# Minibinder variants against a mycobacterial polyketide cyclase

The target was a polyketide cyclase from Mycobacterium, possibly a single domain of it.

Target sequence: MILTADRQIAASPAAVWELLVDLDAWPKWGPTIRGARLDEPHTELGLHATGMVQTSLLVSAPFEVTEFDPGRSWAWKVAGVPATRHRVDPVGDGARVSMSVPWWAAPYLTVCSIAVRRIDAMLTGA

Starting binder sequence: MKFYDFLSDDDKKDFKKYMLIFFKSADNLEEYFNGSKEIMKALGLTEEQFEEIKKDAIELFKEEKQ

All structures and binding effects here were computed, so experiments could show something different.

1. Incorporating Ile39→Leu was predicted to reduce affinity. Neither this variant, altered in helix 2, nor the starting binder could be placed reliably on the target, so contacts offered no explanation. The parent sequence was kept.

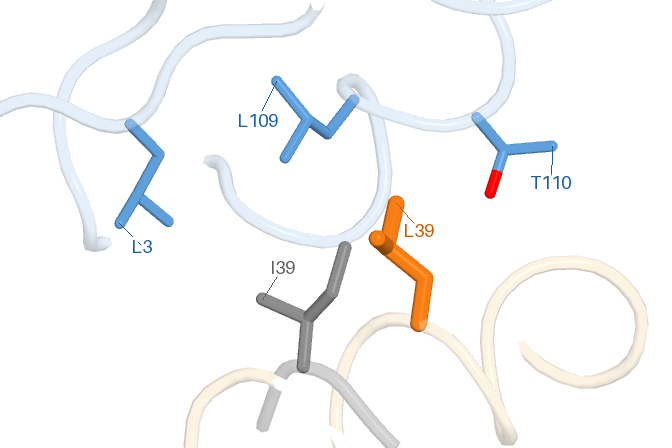
Ile39→Leu near target Leu3, Leu109 and Thr110, with the old side chain gray, the new one orange and target residues blue. Each close-up shows one of several predicted models, with close polar atoms joined by dashes; the text counts only contacts that most of the models share.

2. Given Asp14→Leu + Phe22→Tyr in helix 1, the binder was expected to bind the target less readily. Its position remained uncertain, leaving the cause unknown, and both changes were dropped.

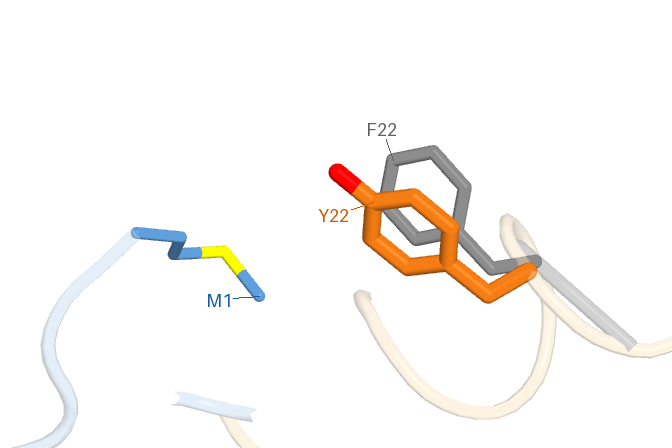
Phe22→Tyr with target Met1, the old binder overlaid on the new pose.

3. With Tyr18→Phe + Ile53→Met installed, the model predicted a superior binder, which became the parent sequence. A defined binding mode emerged. Phe18 in helix 1 nestled among target Val81, Ala83, Trp104, Ala105 and Tyr108, while Met53 in helix 3 met target Trp103. Removing a hydroxyl plausibly suited the largely nonpolar pocket, though either change could have brought the gain.

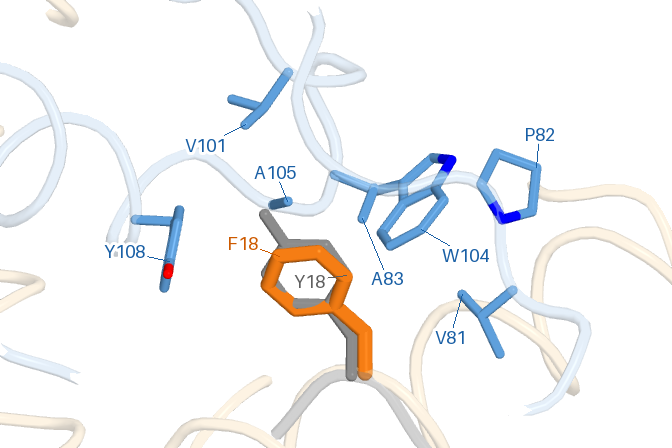
Tyr18→Phe among target Val81, Ala83, Trp104, Ala105 and Tyr108.

4. The Asp11→Asn variant showed greatly reduced predicted binding and was discarded. Asp11 in helix 1 had only grazed target Trp104, yet replacing its charge with a neutral amide left no dependable binding mode. So faint a contact did not explain the loss.

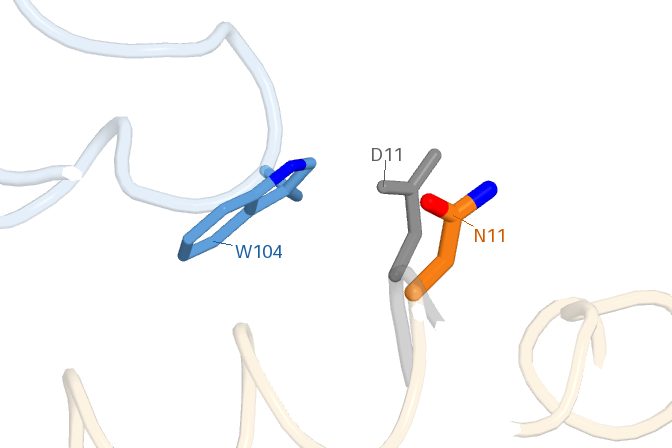
Asp11→Asn beside target Trp104, the variant overlaid on the earlier pose.

5. Incorporating Leu43→Asn was predicted to boost affinity, and the change was carried forward. Both side chains, in helix 2, rested against target Leu3, so the contacts did not reveal why. A small polar residue may have better suited this spot beside the target's N-terminal strand.

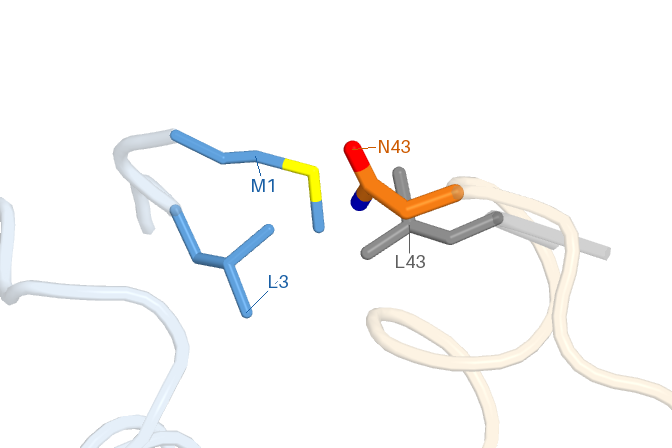
Leu43→Asn next to target Met1 and Leu3.

6. Carrying Lys17→Glu, the binder was expected to bind far less readily, and the parent sequence stayed. Lys17 in helix 1 had hydrogen-bonded to the backbone of target Ala79 and touched target Val81. Glutamate kept only the Val81 contact, probably because a carboxylate cannot donate a hydrogen bond to a backbone carbonyl.

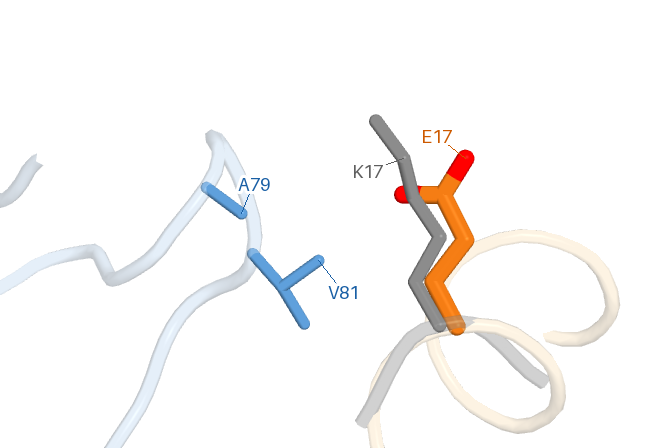
Lys17→Glu beside target Ala79 and Val81.

7. With Tyr4→Thr + Ala57→Leu installed, the binder was predicted to be superior, and both changes entered the parent sequence. In the binder's opening loop, threonine gave up the tyrosine's contact with target Trp104. In helix 3, leucine reached target Trp103 and Trp104, where alanine had made no lasting contact. Covering both indole rings was a plausible source of the gain, although the changes were not separated.

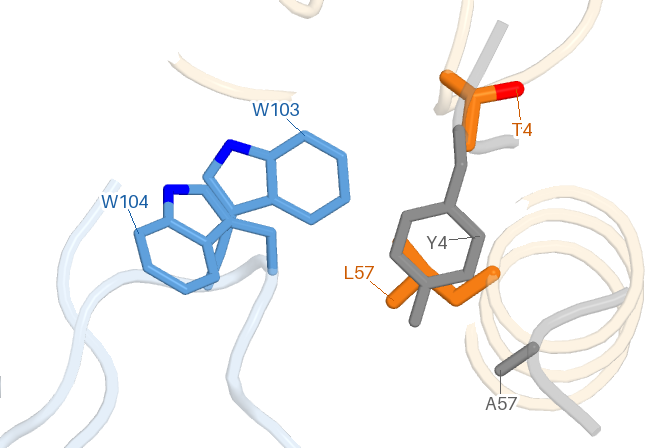
Tyr4→Thr + Ala57→Leu around target Trp103 and Trp104.

8. The Lys17→Arg variant showed essentially unchanged predicted binding and was not adopted. Like lysine, arginine hydrogen-bonded to the target's Ala79 backbone and lay along Ala79 and Val81. Together with variant 6, this suggested that the position needed a long, positively charged donor.

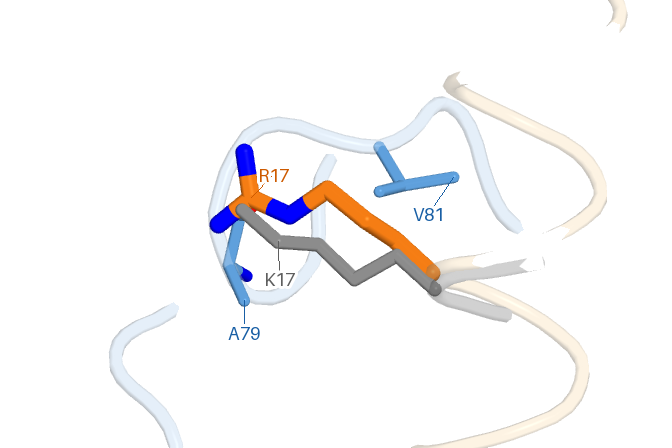
Lys17→Arg beside target Ala79 and Val81.

9. Incorporating Asp14→Glu + Phe23→Arg was predicted to reduce affinity sharply, so neither was kept. Asp14 had touched target Val81 and Trp104, and Phe23, in the loop after helix 1, had covered target Pro107 and Tyr108. The variant could no longer be positioned with confidence. A charge facing those rings, or a longer acid at position 14, might have been responsible.

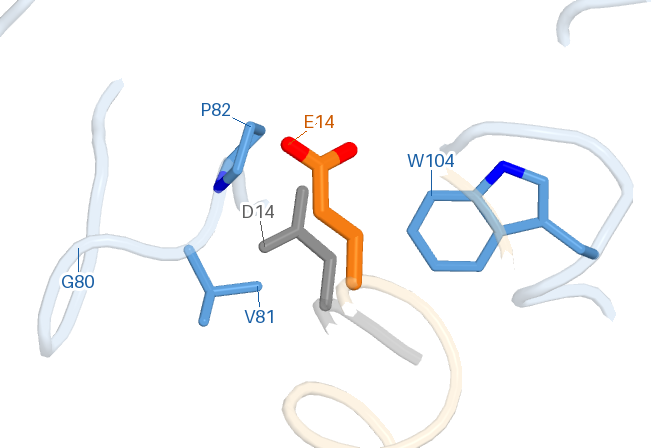
Asp14→Glu near target Gly80, Val81, Pro82 and Trp104.

10. Bearing Leu7→Tyr + Asn43→Met, the binder was expected to bind much less readily and was set aside. Methionine still touched target Leu3, but its side chain could not replace the hydrogen bond that Asn43 had by then formed with the target's Thr4 backbone. Tyrosine kept the loop's contacts with target Trp103 and Trp104, but binder Met53 and Leu57 both lost Trp103, possibly through crowding. Either change could have contributed.

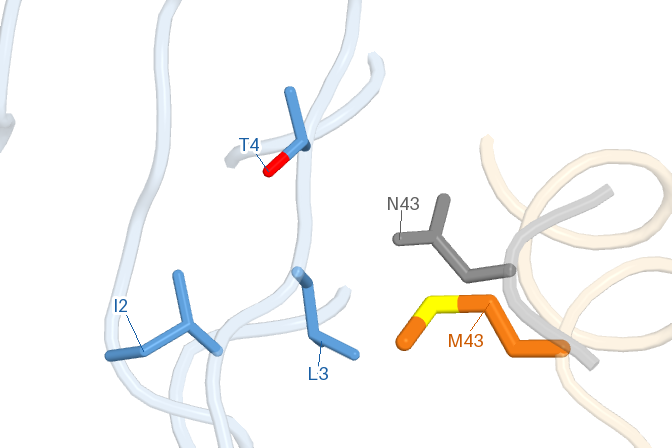
Asn43→Met alongside target Ile2, Leu3 and Thr4.

11. With Phe33→Leu + Leu45→Ala installed, the model predicted an inferior binder, and the parent sequence stood. Leu33 in helix 2 retained the phenylalanine's contact with target Pro107 and added Ala106, while Ala45 in the following loop lost target Met1. Both changes shrank nonpolar side chains and may have loosened the fit.

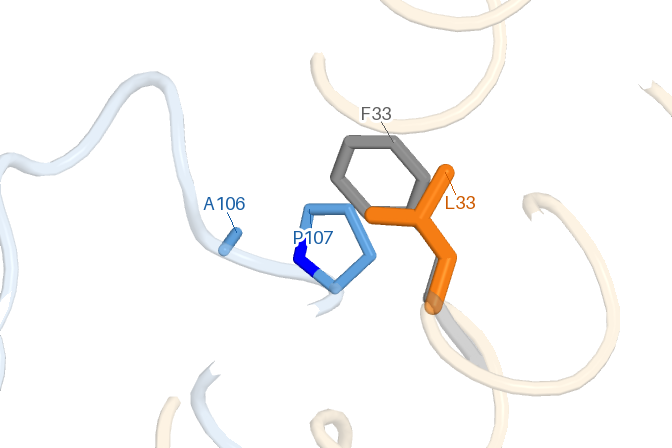
Phe33→Leu near target Ala106 and Pro107.

12. The Phe18→Leu + Tyr32→Lys variant showed reduced predicted binding and was not kept. Leu18 still reached target Val81 and Trp104 but lost Ala83, Ala105 and Tyr108. Lys32 in helix 2 kept target Pro107 and Thr110, including the hydrogen bond from its own backbone, but lost Val111. Both sites seemed better filled by a ring, though their separate effects were unknown.

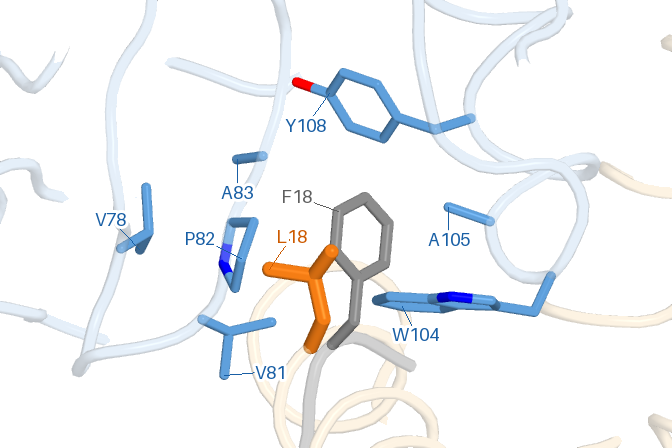
Phe18→Leu among target Val81, Ala83, Trp104, Ala105 and Tyr108.

13. Incorporating Phe33→Trp + Ser36→Gly was predicted to lower affinity greatly, and the pair was dropped. Trp33 stayed against target Pro107, but binder Leu29 and Tyr32 lost that proline. Ser36 had hydrogen-bonded through its backbone to target Thr110, which glycine merely brushed. The larger ring or glycine's flexibility could have unsettled helix 2.

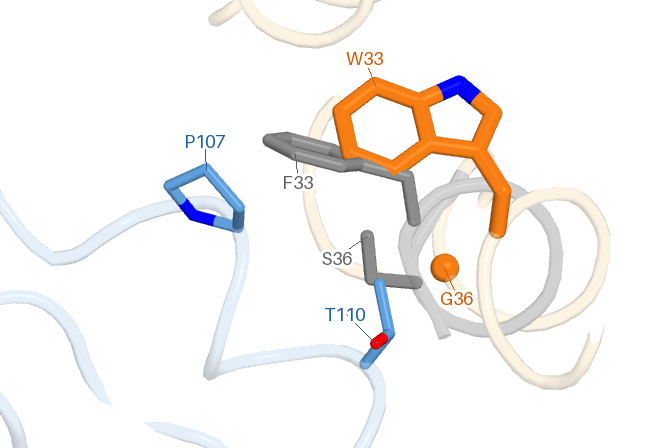
Phe33→Trp + Ser36→Gly near target Pro107 and Thr110, the old binder overlaid on the new pose.

14. Given Asp14→Ile + Leu57→Arg, the binder was expected to bind far less readily, so the parent sequence remained. Asp14 had adjoined target Val81 and Trp104, and Leu57 both target tryptophans, but the variant had no reliable placement. Arginine may have fitted that nonpolar site poorly, although the loss of aspartate could also have mattered.

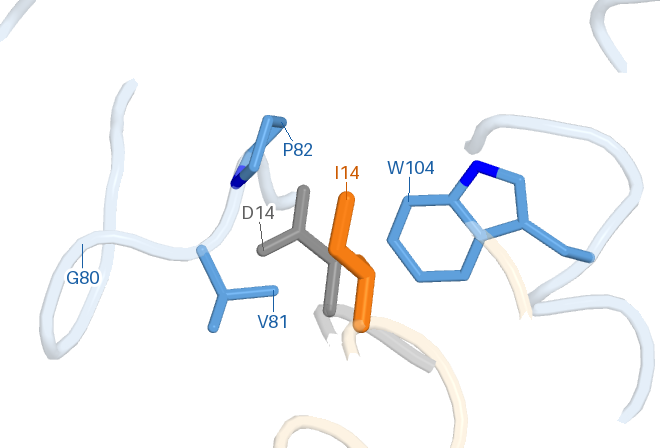
Asp14→Ile near target Gly80, Val81, Pro82 and Trp104.

15. With Phe33→Trp installed alone, the binder was predicted to be far inferior and was discarded. Tryptophan touched target Ala106 as well as Pro107, but binder Phe22 lost target Thr32 and binder Leu45 lost target Met1. The bulkier ring may have shifted the binder, and it could have accounted for variant 13 without the glycine.

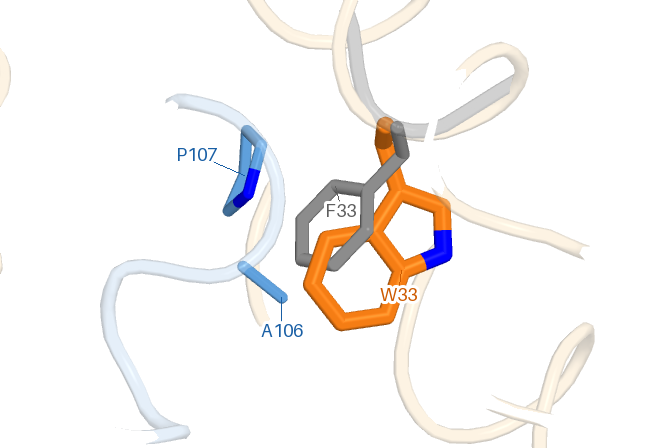
Phe33→Trp beside target Ala106 and Pro107.

16. The Tyr32→Leu + Leu57→Ala variant showed much weaker predicted binding and was not adopted. Like lysine earlier, Leu32 held target Pro107 and Thr110 but missed Val111. Ala57 fell short of both target tryptophans. The result was consistent with a need for nonpolar bulk at these sites, without showing which mattered more.

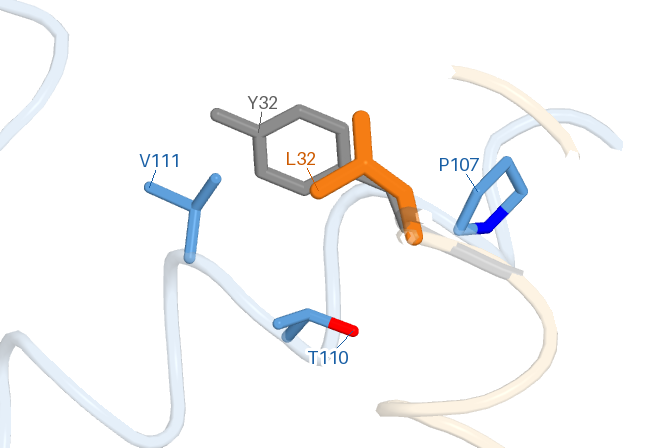
Tyr32→Leu near target Pro107, Thr110 and Val111.

17. Incorporating Met40→Ile was predicted to boost affinity, and this variant became the parent sequence. Isoleucine in helix 2 kept the contact with target Ala106 and gave up Leu3. One turn away, binder Ser36 gained hydrogen bonds to the backbone of target Ala106 and Pro107. The shorter, branched side chain may have let the two helices sit more snugly together.

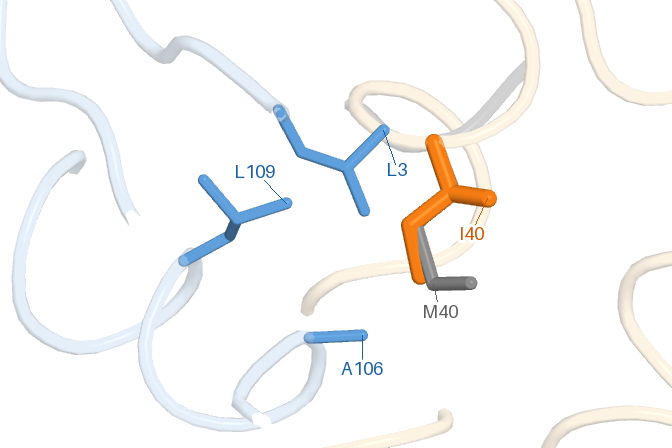
Met40→Ile among target Leu3, Ala106 and Leu109.

18. Carrying Phe3→Val, the binder was expected to bind about as before, and the parent sequence was retained. Both residues, in the opening loop, touched target Trp103, suggesting that this contact did not require an aromatic ring.

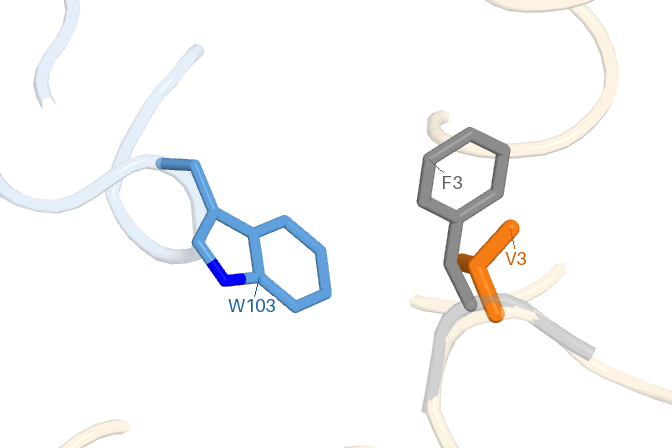
Phe3→Val beside target Trp103.

The best design overall was variant 17, which combined Tyr4→Thr + Tyr18→Phe + Met40→Ile + Leu43→Asn + Ile53→Met + Ala57→Leu. It had a confidently modelled interface and was predicted to bind far better than the starting binder.

Final binder sequence: MKFTDFLSDDDKKDFKKFMLIFFKSADNLEEYFNGSKEIIKANGLTEEQFEEMKKDLIELFKEEKQ

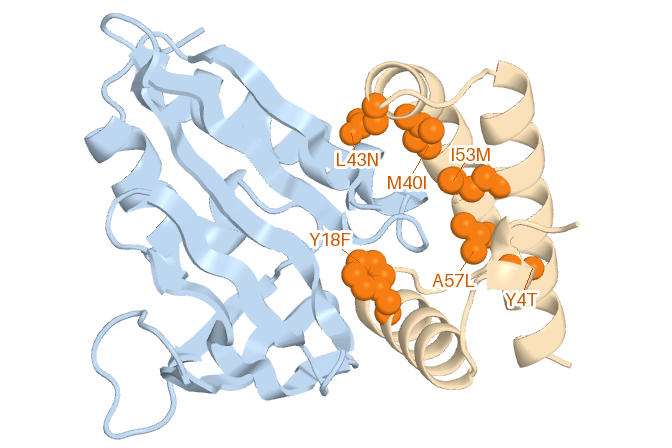
The final complex, with the target pale blue, the binder pale orange and side chains that differ from the start as orange spheres.

The predictions favored nonpolar coverage of the target from Trp103 to Val111. Binder Phe18 filled the pocket between target Val81 and Tyr108, flanked by Phe22 and Phe23. Binder Leu7, Phe15, Met53 and Leu57 covered the target tryptophans, while position 3 accepted phenylalanine or valine. Along the target helix, the preferred binder residues were Tyr32, Phe33 and the compact Ile40. Several of these preferences rested only on paired changes or modelled contacts.

Polar contacts complemented this surface: lysine or arginine at binder position 17 near target Ala79, Ser36 bonding to target Ala106, Pro107 and Thr110, and Asn43 beside the target's Thr4 backbone. The clearest changes to avoid, each tested alone, were Asp11→Asn, Lys17→Glu and Phe33→Trp. Paired changes argued more tentatively against replacing Asp14, removing the rings at positions 18, 23 and 32, or putting alanine or arginine at position 57.